The starting design is an antibody Fv set against a transcriptional regulator from Bacteroidota, mostly along one helix and the residues just beyond it.

Target: MSIKEKYFKLFRENNGRLSETELGEKLGLDETETHRIIAQLLTEYKIEYKQNKACDYSLFKPPKPRRKNDKY

Starting design: VH: EVQLVQSGAEVKKPGSSVKVSCKASGGSISDFPISWVRQAPGQGLEWMGGYIPSIDRTNYAQKFQGRVTITADESTSTAYMELSSLRSEDTAVYYCAREAPTEVGEELLSIEGMGYWGQGTLVTVSS VL: DIQMTQSPSSLSASVGDRVTITCRASQSVSFLLNWYQQKPGKAPKLLIYDYKLRPSGVPSRFSGSGSGTDFTLTISSLQPEDFATYYCQQSLSPLRTFGQGTKLEIK

HC and LC mark the binder's heavy and light chains, each numbered sequentially. HC CDR3 lies along target E33 to T43 and reaches the N-terminus, while HC CDR2 covers target T43 to Y45. The LC loops meet the same helix and two strand tyrosines, target Y49 and Y57. All structures and binding effects here are computed, not measured in a lab.

## Mutant 1: LC R96Q

LC R96, in CDR3, hydrogen-bonds to target T43. With glutamine there, the modelled interface improves, and this becomes the parent. Q96 makes no lasting contact, but LC Y49 now meets target R36 and LC K52 forms a salt bridge with target E31, while a few other contacts lapse. Removing the long arginine may let the Fv settle differently.

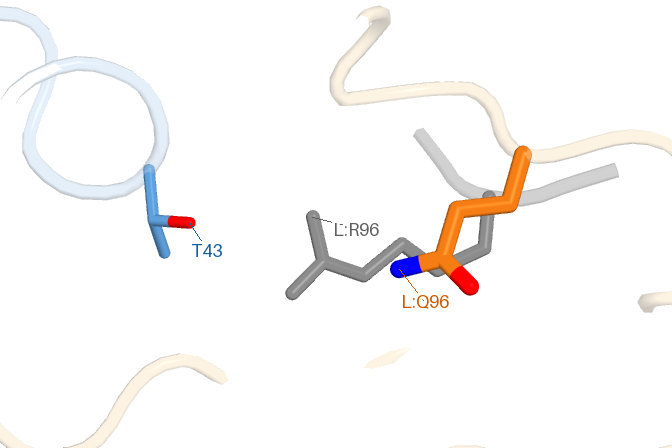
LC R96Q beside target T43, with the old side chain gray, the new one orange and the target blue. These views use one predicted model apiece and draw its polar contacts as dashes; the text goes by what most predictions agree on, which may be fewer bonds.

## Mutant 2: HC E107Y

HC E107, in CDR3, rests against target S2 and I3 and hydrogen-bonds to the I3 backbone. The mutant is predicted to bind much worse. Tyrosine touches both residues but loses the bond, suggesting that a carboxylate suits this exposed backbone better than a ring.

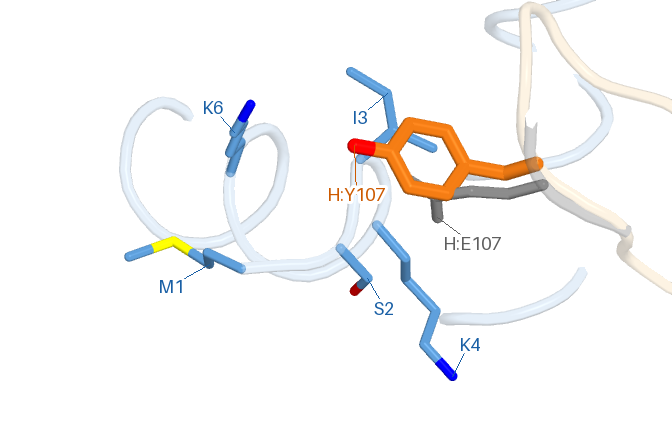
HC E107Y with target M1, S2, I3, K4 and K6.

## Mutant 3: LC P55L

LC P55, in CDR2, has no regular contact with the target. Leucine improves the modelled interface and is carried forward. It makes no contact either, though HC S110 gains a hydrogen bond to target Q40. The effect is presumably indirect.

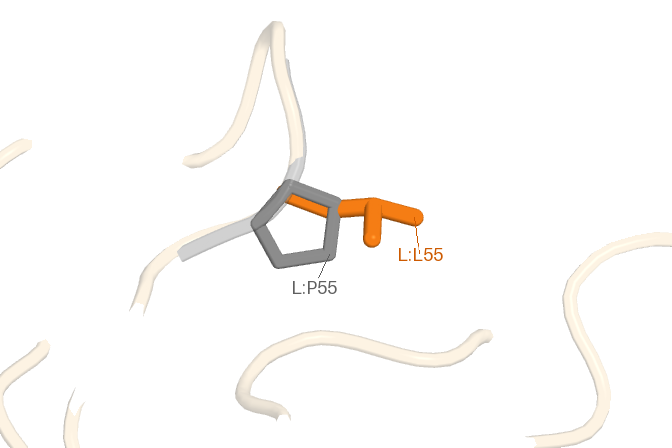
LC P55L, with no target residue near enough to draw.

## Mutant 4: HC I52L and HC L109I

HC I52 touches target T43 from CDR2, and HC L109 lies against target R36, I37 and Q40 from CDR3. Predicted binding drops sharply. The pose shifts, and although L52 still meets target T43, I109 keeps only R36. Branching nearer the backbone may cost it reach, but neither edit is tested alone.

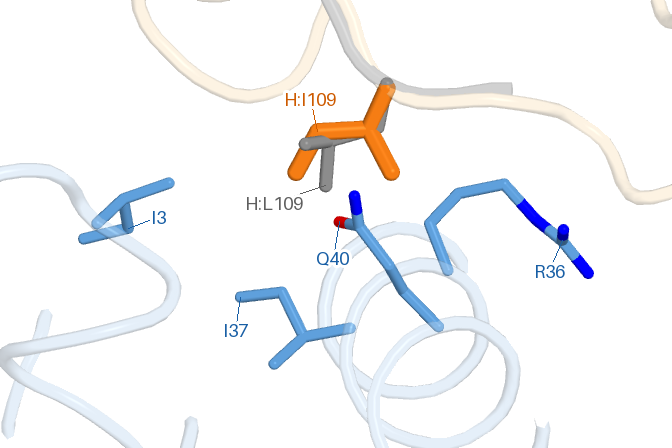
HC L109I with target I3, R36, I37 and Q40.

## Mutant 5: HC S110F

HC S110 hydrogen-bonds to target Q40 and, through its backbone, to R36. The modelled interface deteriorates badly. Phenylalanine makes backbone bonds to both and touches target Q40 and T43, so lost contacts hardly explain the result. The ring may be too bulky for this polar spot.

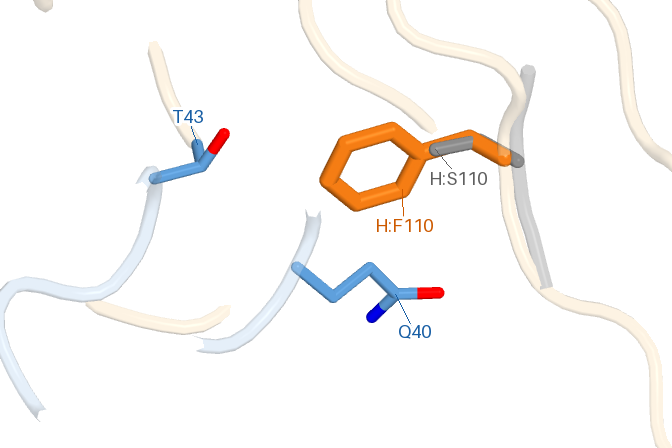
HC S110F with target Q40 and T43.

## Mutant 6: LC F31E

LC F31, in CDR1, sits against target H35 and I38. This mutant is predicted to bind far worse, with no reliable placement on the target. A charged side chain is probably a poor cover for these two residues.

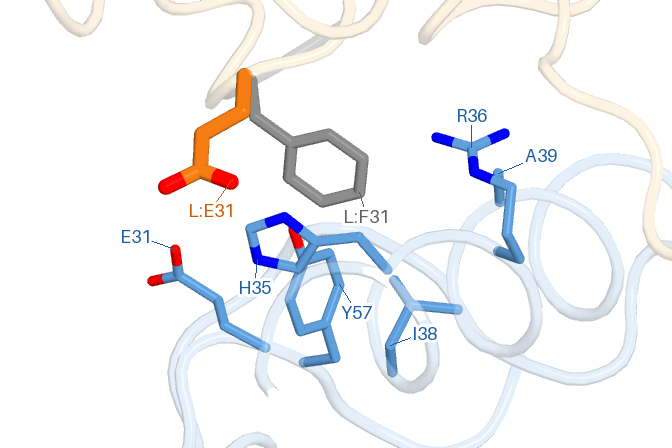
LC F31E laid onto the parent's pose, near target H35, I38 and Y57.

## Mutant 7: HC P33Q and LC P94W

HC P33, in CDR1, makes no consistent contact, while LC P94, in CDR3, leans on target Y45. Together the edits make the modelled interface much worse. Q33 stays clear of the target and W94 still meets Y45, but the pose moves and HC CDR2 loses contacts with target T43, E44 and Y45. Either proline could be holding a loop in shape.

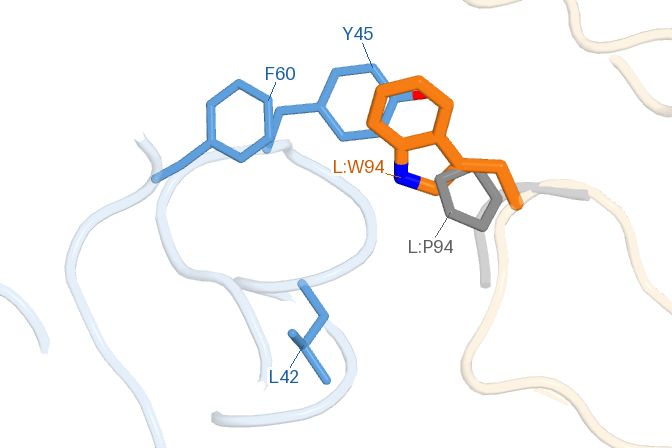
LC P94W with target L42, Y45 and F60.

## Mutant 8: LC Y49D

LC Y49 is a framework residue lying against target R36. Predicted binding falls steeply, and the docking becomes uncertain. Aspartate complements arginine in charge, but it is short and probably cannot replace the ring's broad surface.

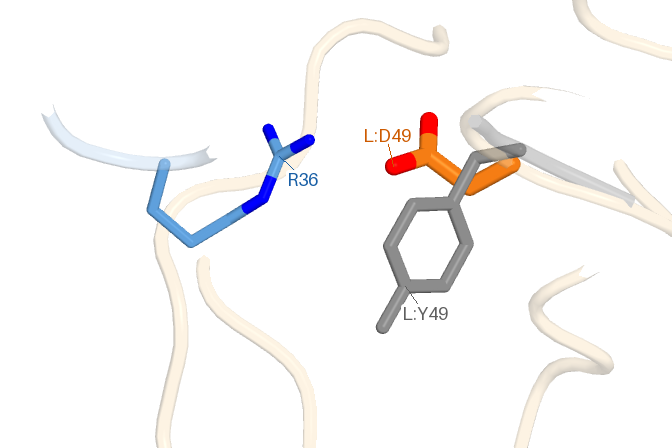
LC Y49D laid onto the parent's pose, beside target R36.

## Mutant 9: LC L92V and LC P94I

In CDR3, LC L92 touches target L42 and Y49, and LC P94 touches target Y45. The modelled interface deteriorates severely, leaving no trustworthy pose. Valine may be too short, or the loop may need its proline; the pair cannot separate the two.

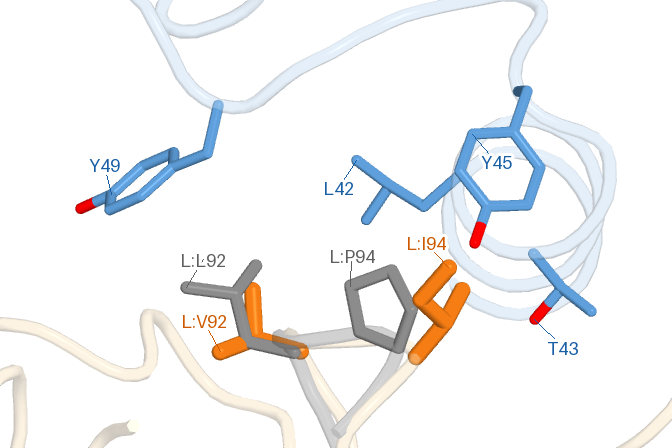
LC L92V and P94I laid onto the parent's pose, with target L42, T43, Y45 and Y49.

## Mutant 10: LC S30L

LC S30, in CDR1, touches target Y49 and hydrogen-bonds to target Y57. The leucine mutant is predicted to bind worse. It keeps the first contact, but the missing hydroxyl likely matters. HC CDR3 gains some contacts while HC CDR2 loses others.

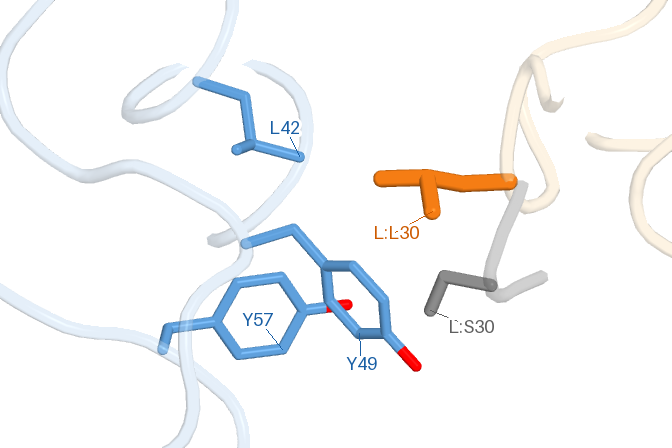
LC S30L with target L42, Y49 and Y57.

## Mutant 11: HC I55H and LC L53Q

HC I55 covers target E44 and Y45, and LC L53 touches target T32, each from its CDR2. The modelled interface suffers heavily. H55 hydrogen-bonds to the target E44 backbone and Q53 to target T32, but H55 leaves Y45, and HC S54 and N59 lose their bonds to target E44 and Y45. The new polar contacts apparently fail to repay those losses.

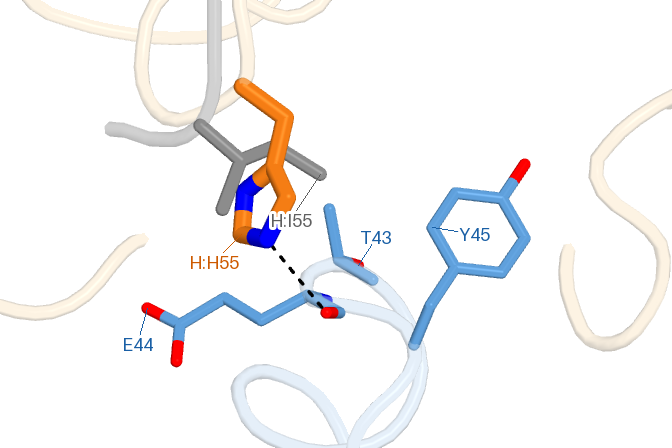
HC I55H with target T43, E44 and Y45.

## Mutant 12: LC S30M

Methionine replaces the serine that meets target Y49 and bonds to Y57. Predicted binding is much worse. M30 touches both rings, but that bond goes, as does the one from LC S28 to target Y49. Taken with leucine, this suggests the site favors a small hydroxyl over hydrophobic bulk.

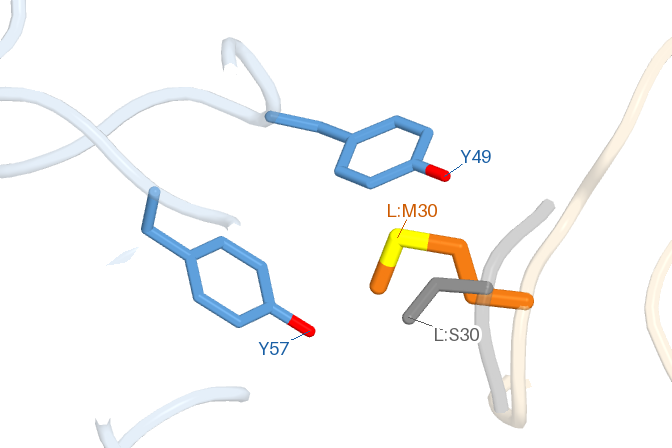
LC S30M with target Y49 and Y57.

## Mutant 13: LC L32Y

LC L32, in CDR1, only grazes target A39 and L42. The modelled interface deteriorates greatly, and no dependable pose emerges. Light contact evidently need not mean spare room, and tyrosine may crowd the helix.

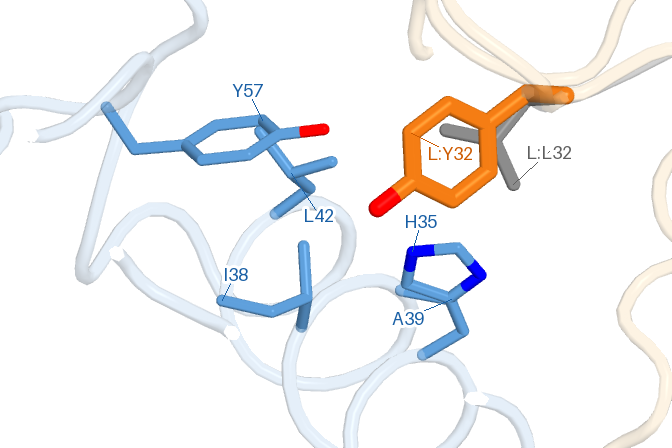
LC L32Y laid onto the parent's pose, near target I38, A39 and L42.

## Mutant 14: LC P94L

This time the proline against target Y45 changes alone. The mutant is predicted to bind far worse and has no convincing placement. All three replacements here fare badly, and this one isolates the position. Proline's compact ring and restricted backbone probably shape the loop.

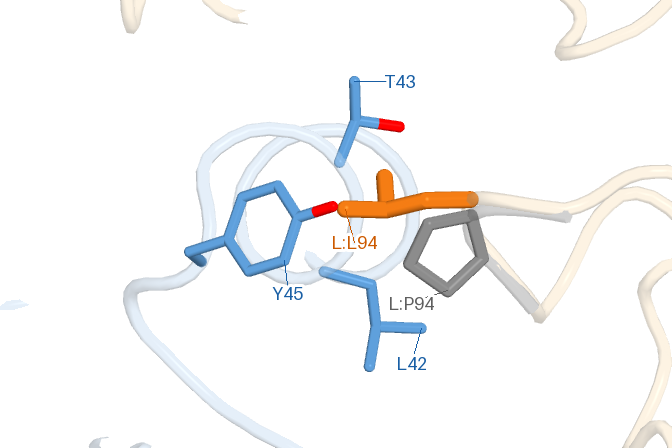
LC P94L laid onto the parent's pose, with target L42, T43 and Y45.

## Mutant 15: HC I55M and LC D50L

HC I55 lies over target E44 and Y45, while LC D50, in CDR2, forms a salt bridge with target R36. The result is a much poorer modelled interface. M55 keeps both partners, though HC S54 loses its bond to target E44, as it did beside histidine. L50 touches target R36 without balancing its charge, and HC L109 and S110 lose hold of that arginine. Either edit could be responsible.

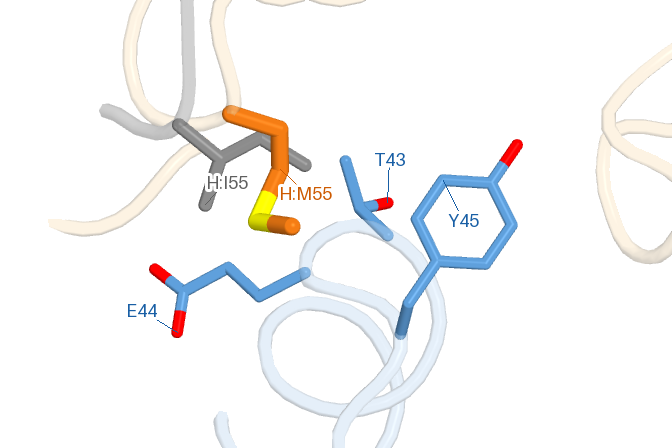
HC I55M with target T43, E44 and Y45.

## Mutant 16: LC F31Y

This edit adds a hydroxyl to the ring against target H35 and I38. Predicted binding worsens drastically, and the Fv cannot be placed with confidence. As glutamate also fares badly, the site seems to be snug and intolerant of a polar tip.

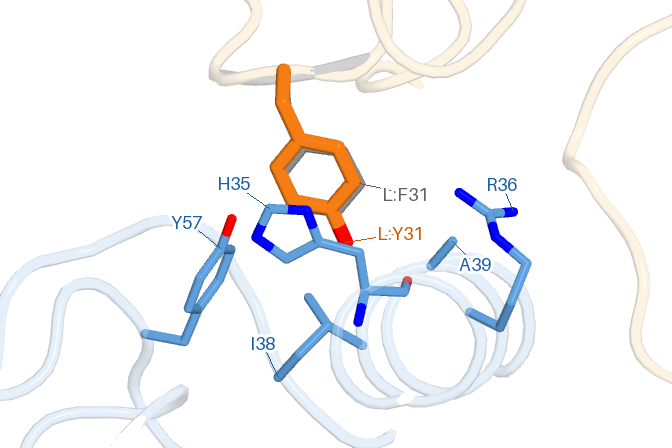
LC F31Y laid onto the parent's pose, near target H35, I38 and Y57.

## Mutant 17: HC G105R and LC S91A

HC G105 just brushes target E33, and LC S91 has no persistent contact; both are in CDR3 loops. The modelled interface improves, and both edits are kept. R105 forms a salt bridge with target E33, hydrogen-bonds to the G28 backbone and lies against L29. HC E112 also gains a salt bridge with target R36. A91 makes no lasting contact, so arginine is the likelier contributor, though it is not tested alone.

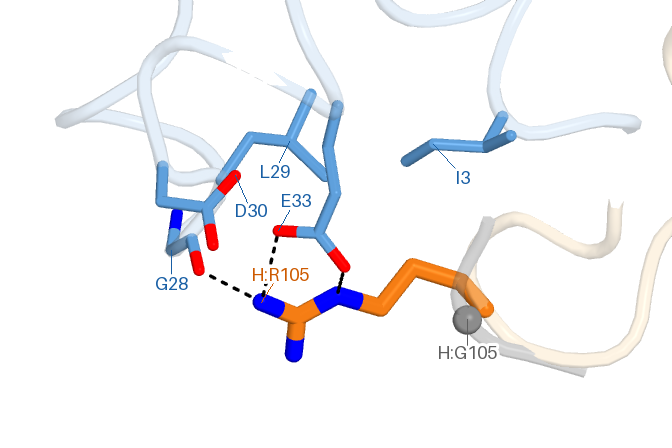
HC G105R with target I3, G28, L29, D30 and E33.

## The best design and what the target favors

Mutant 17 is best overall, carrying HC G105R and LC P55L, S91A and R96Q. Its modelled interface is confident, and it is predicted to bind far better than the start.

Final design: VH: EVQLVQSGAEVKKPGSSVKVSCKASGGSISDFPISWVRQAPGQGLEWMGGYIPSIDRTNYAQKFQGRVTITADESTSTAYMELSSLRSEDTAVYYCAREAPTEVREELLSIEGMGYWGQGTLVTVSS VL: DIQMTQSPSSLSASVGDRVTITCRASQSVSFLLNWYQQKPGKAPKLLIYDYKLRLSGVPSRFSGSGSGTDFTLTISSLQPEDFATYYCQQALSPLQTFGQGTKLEIK

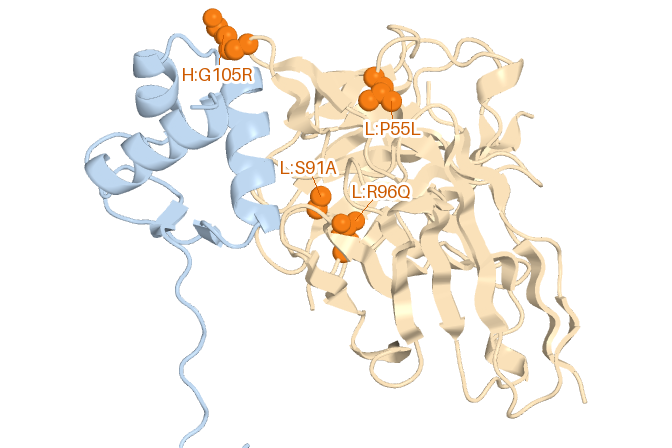
The final complex, with the target pale blue, the binder pale orange and the changed side chains as orange spheres.

The predictions favor surrounding target R36 with an aromatic ring (LC Y49), acids (LC D50, HC E112) and an aliphatic side chain (HC L109). Target E31 and E33 pair with the basic LC K52 and HC R105, while the target's N-terminal backbone suits the acidic HC E107.

Nonpolar fit looks precise: LC F31 against target H35 and I38, LC L92 against target L42 and Y49, and LC P94 and HC I55 against target Y45. Small hydroxyls suit LC 30 and HC 110, and glutamine is preferred to arginine at LC 96.

The predictions argue against bulk at LC 30, LC 32 and HC 110, polarity at LC 31, and replacing LC P94, LC Y49 or HC E107. The gains come from positions with little or no lasting contact before or after the edit, so the margins look more promising than the established contacts.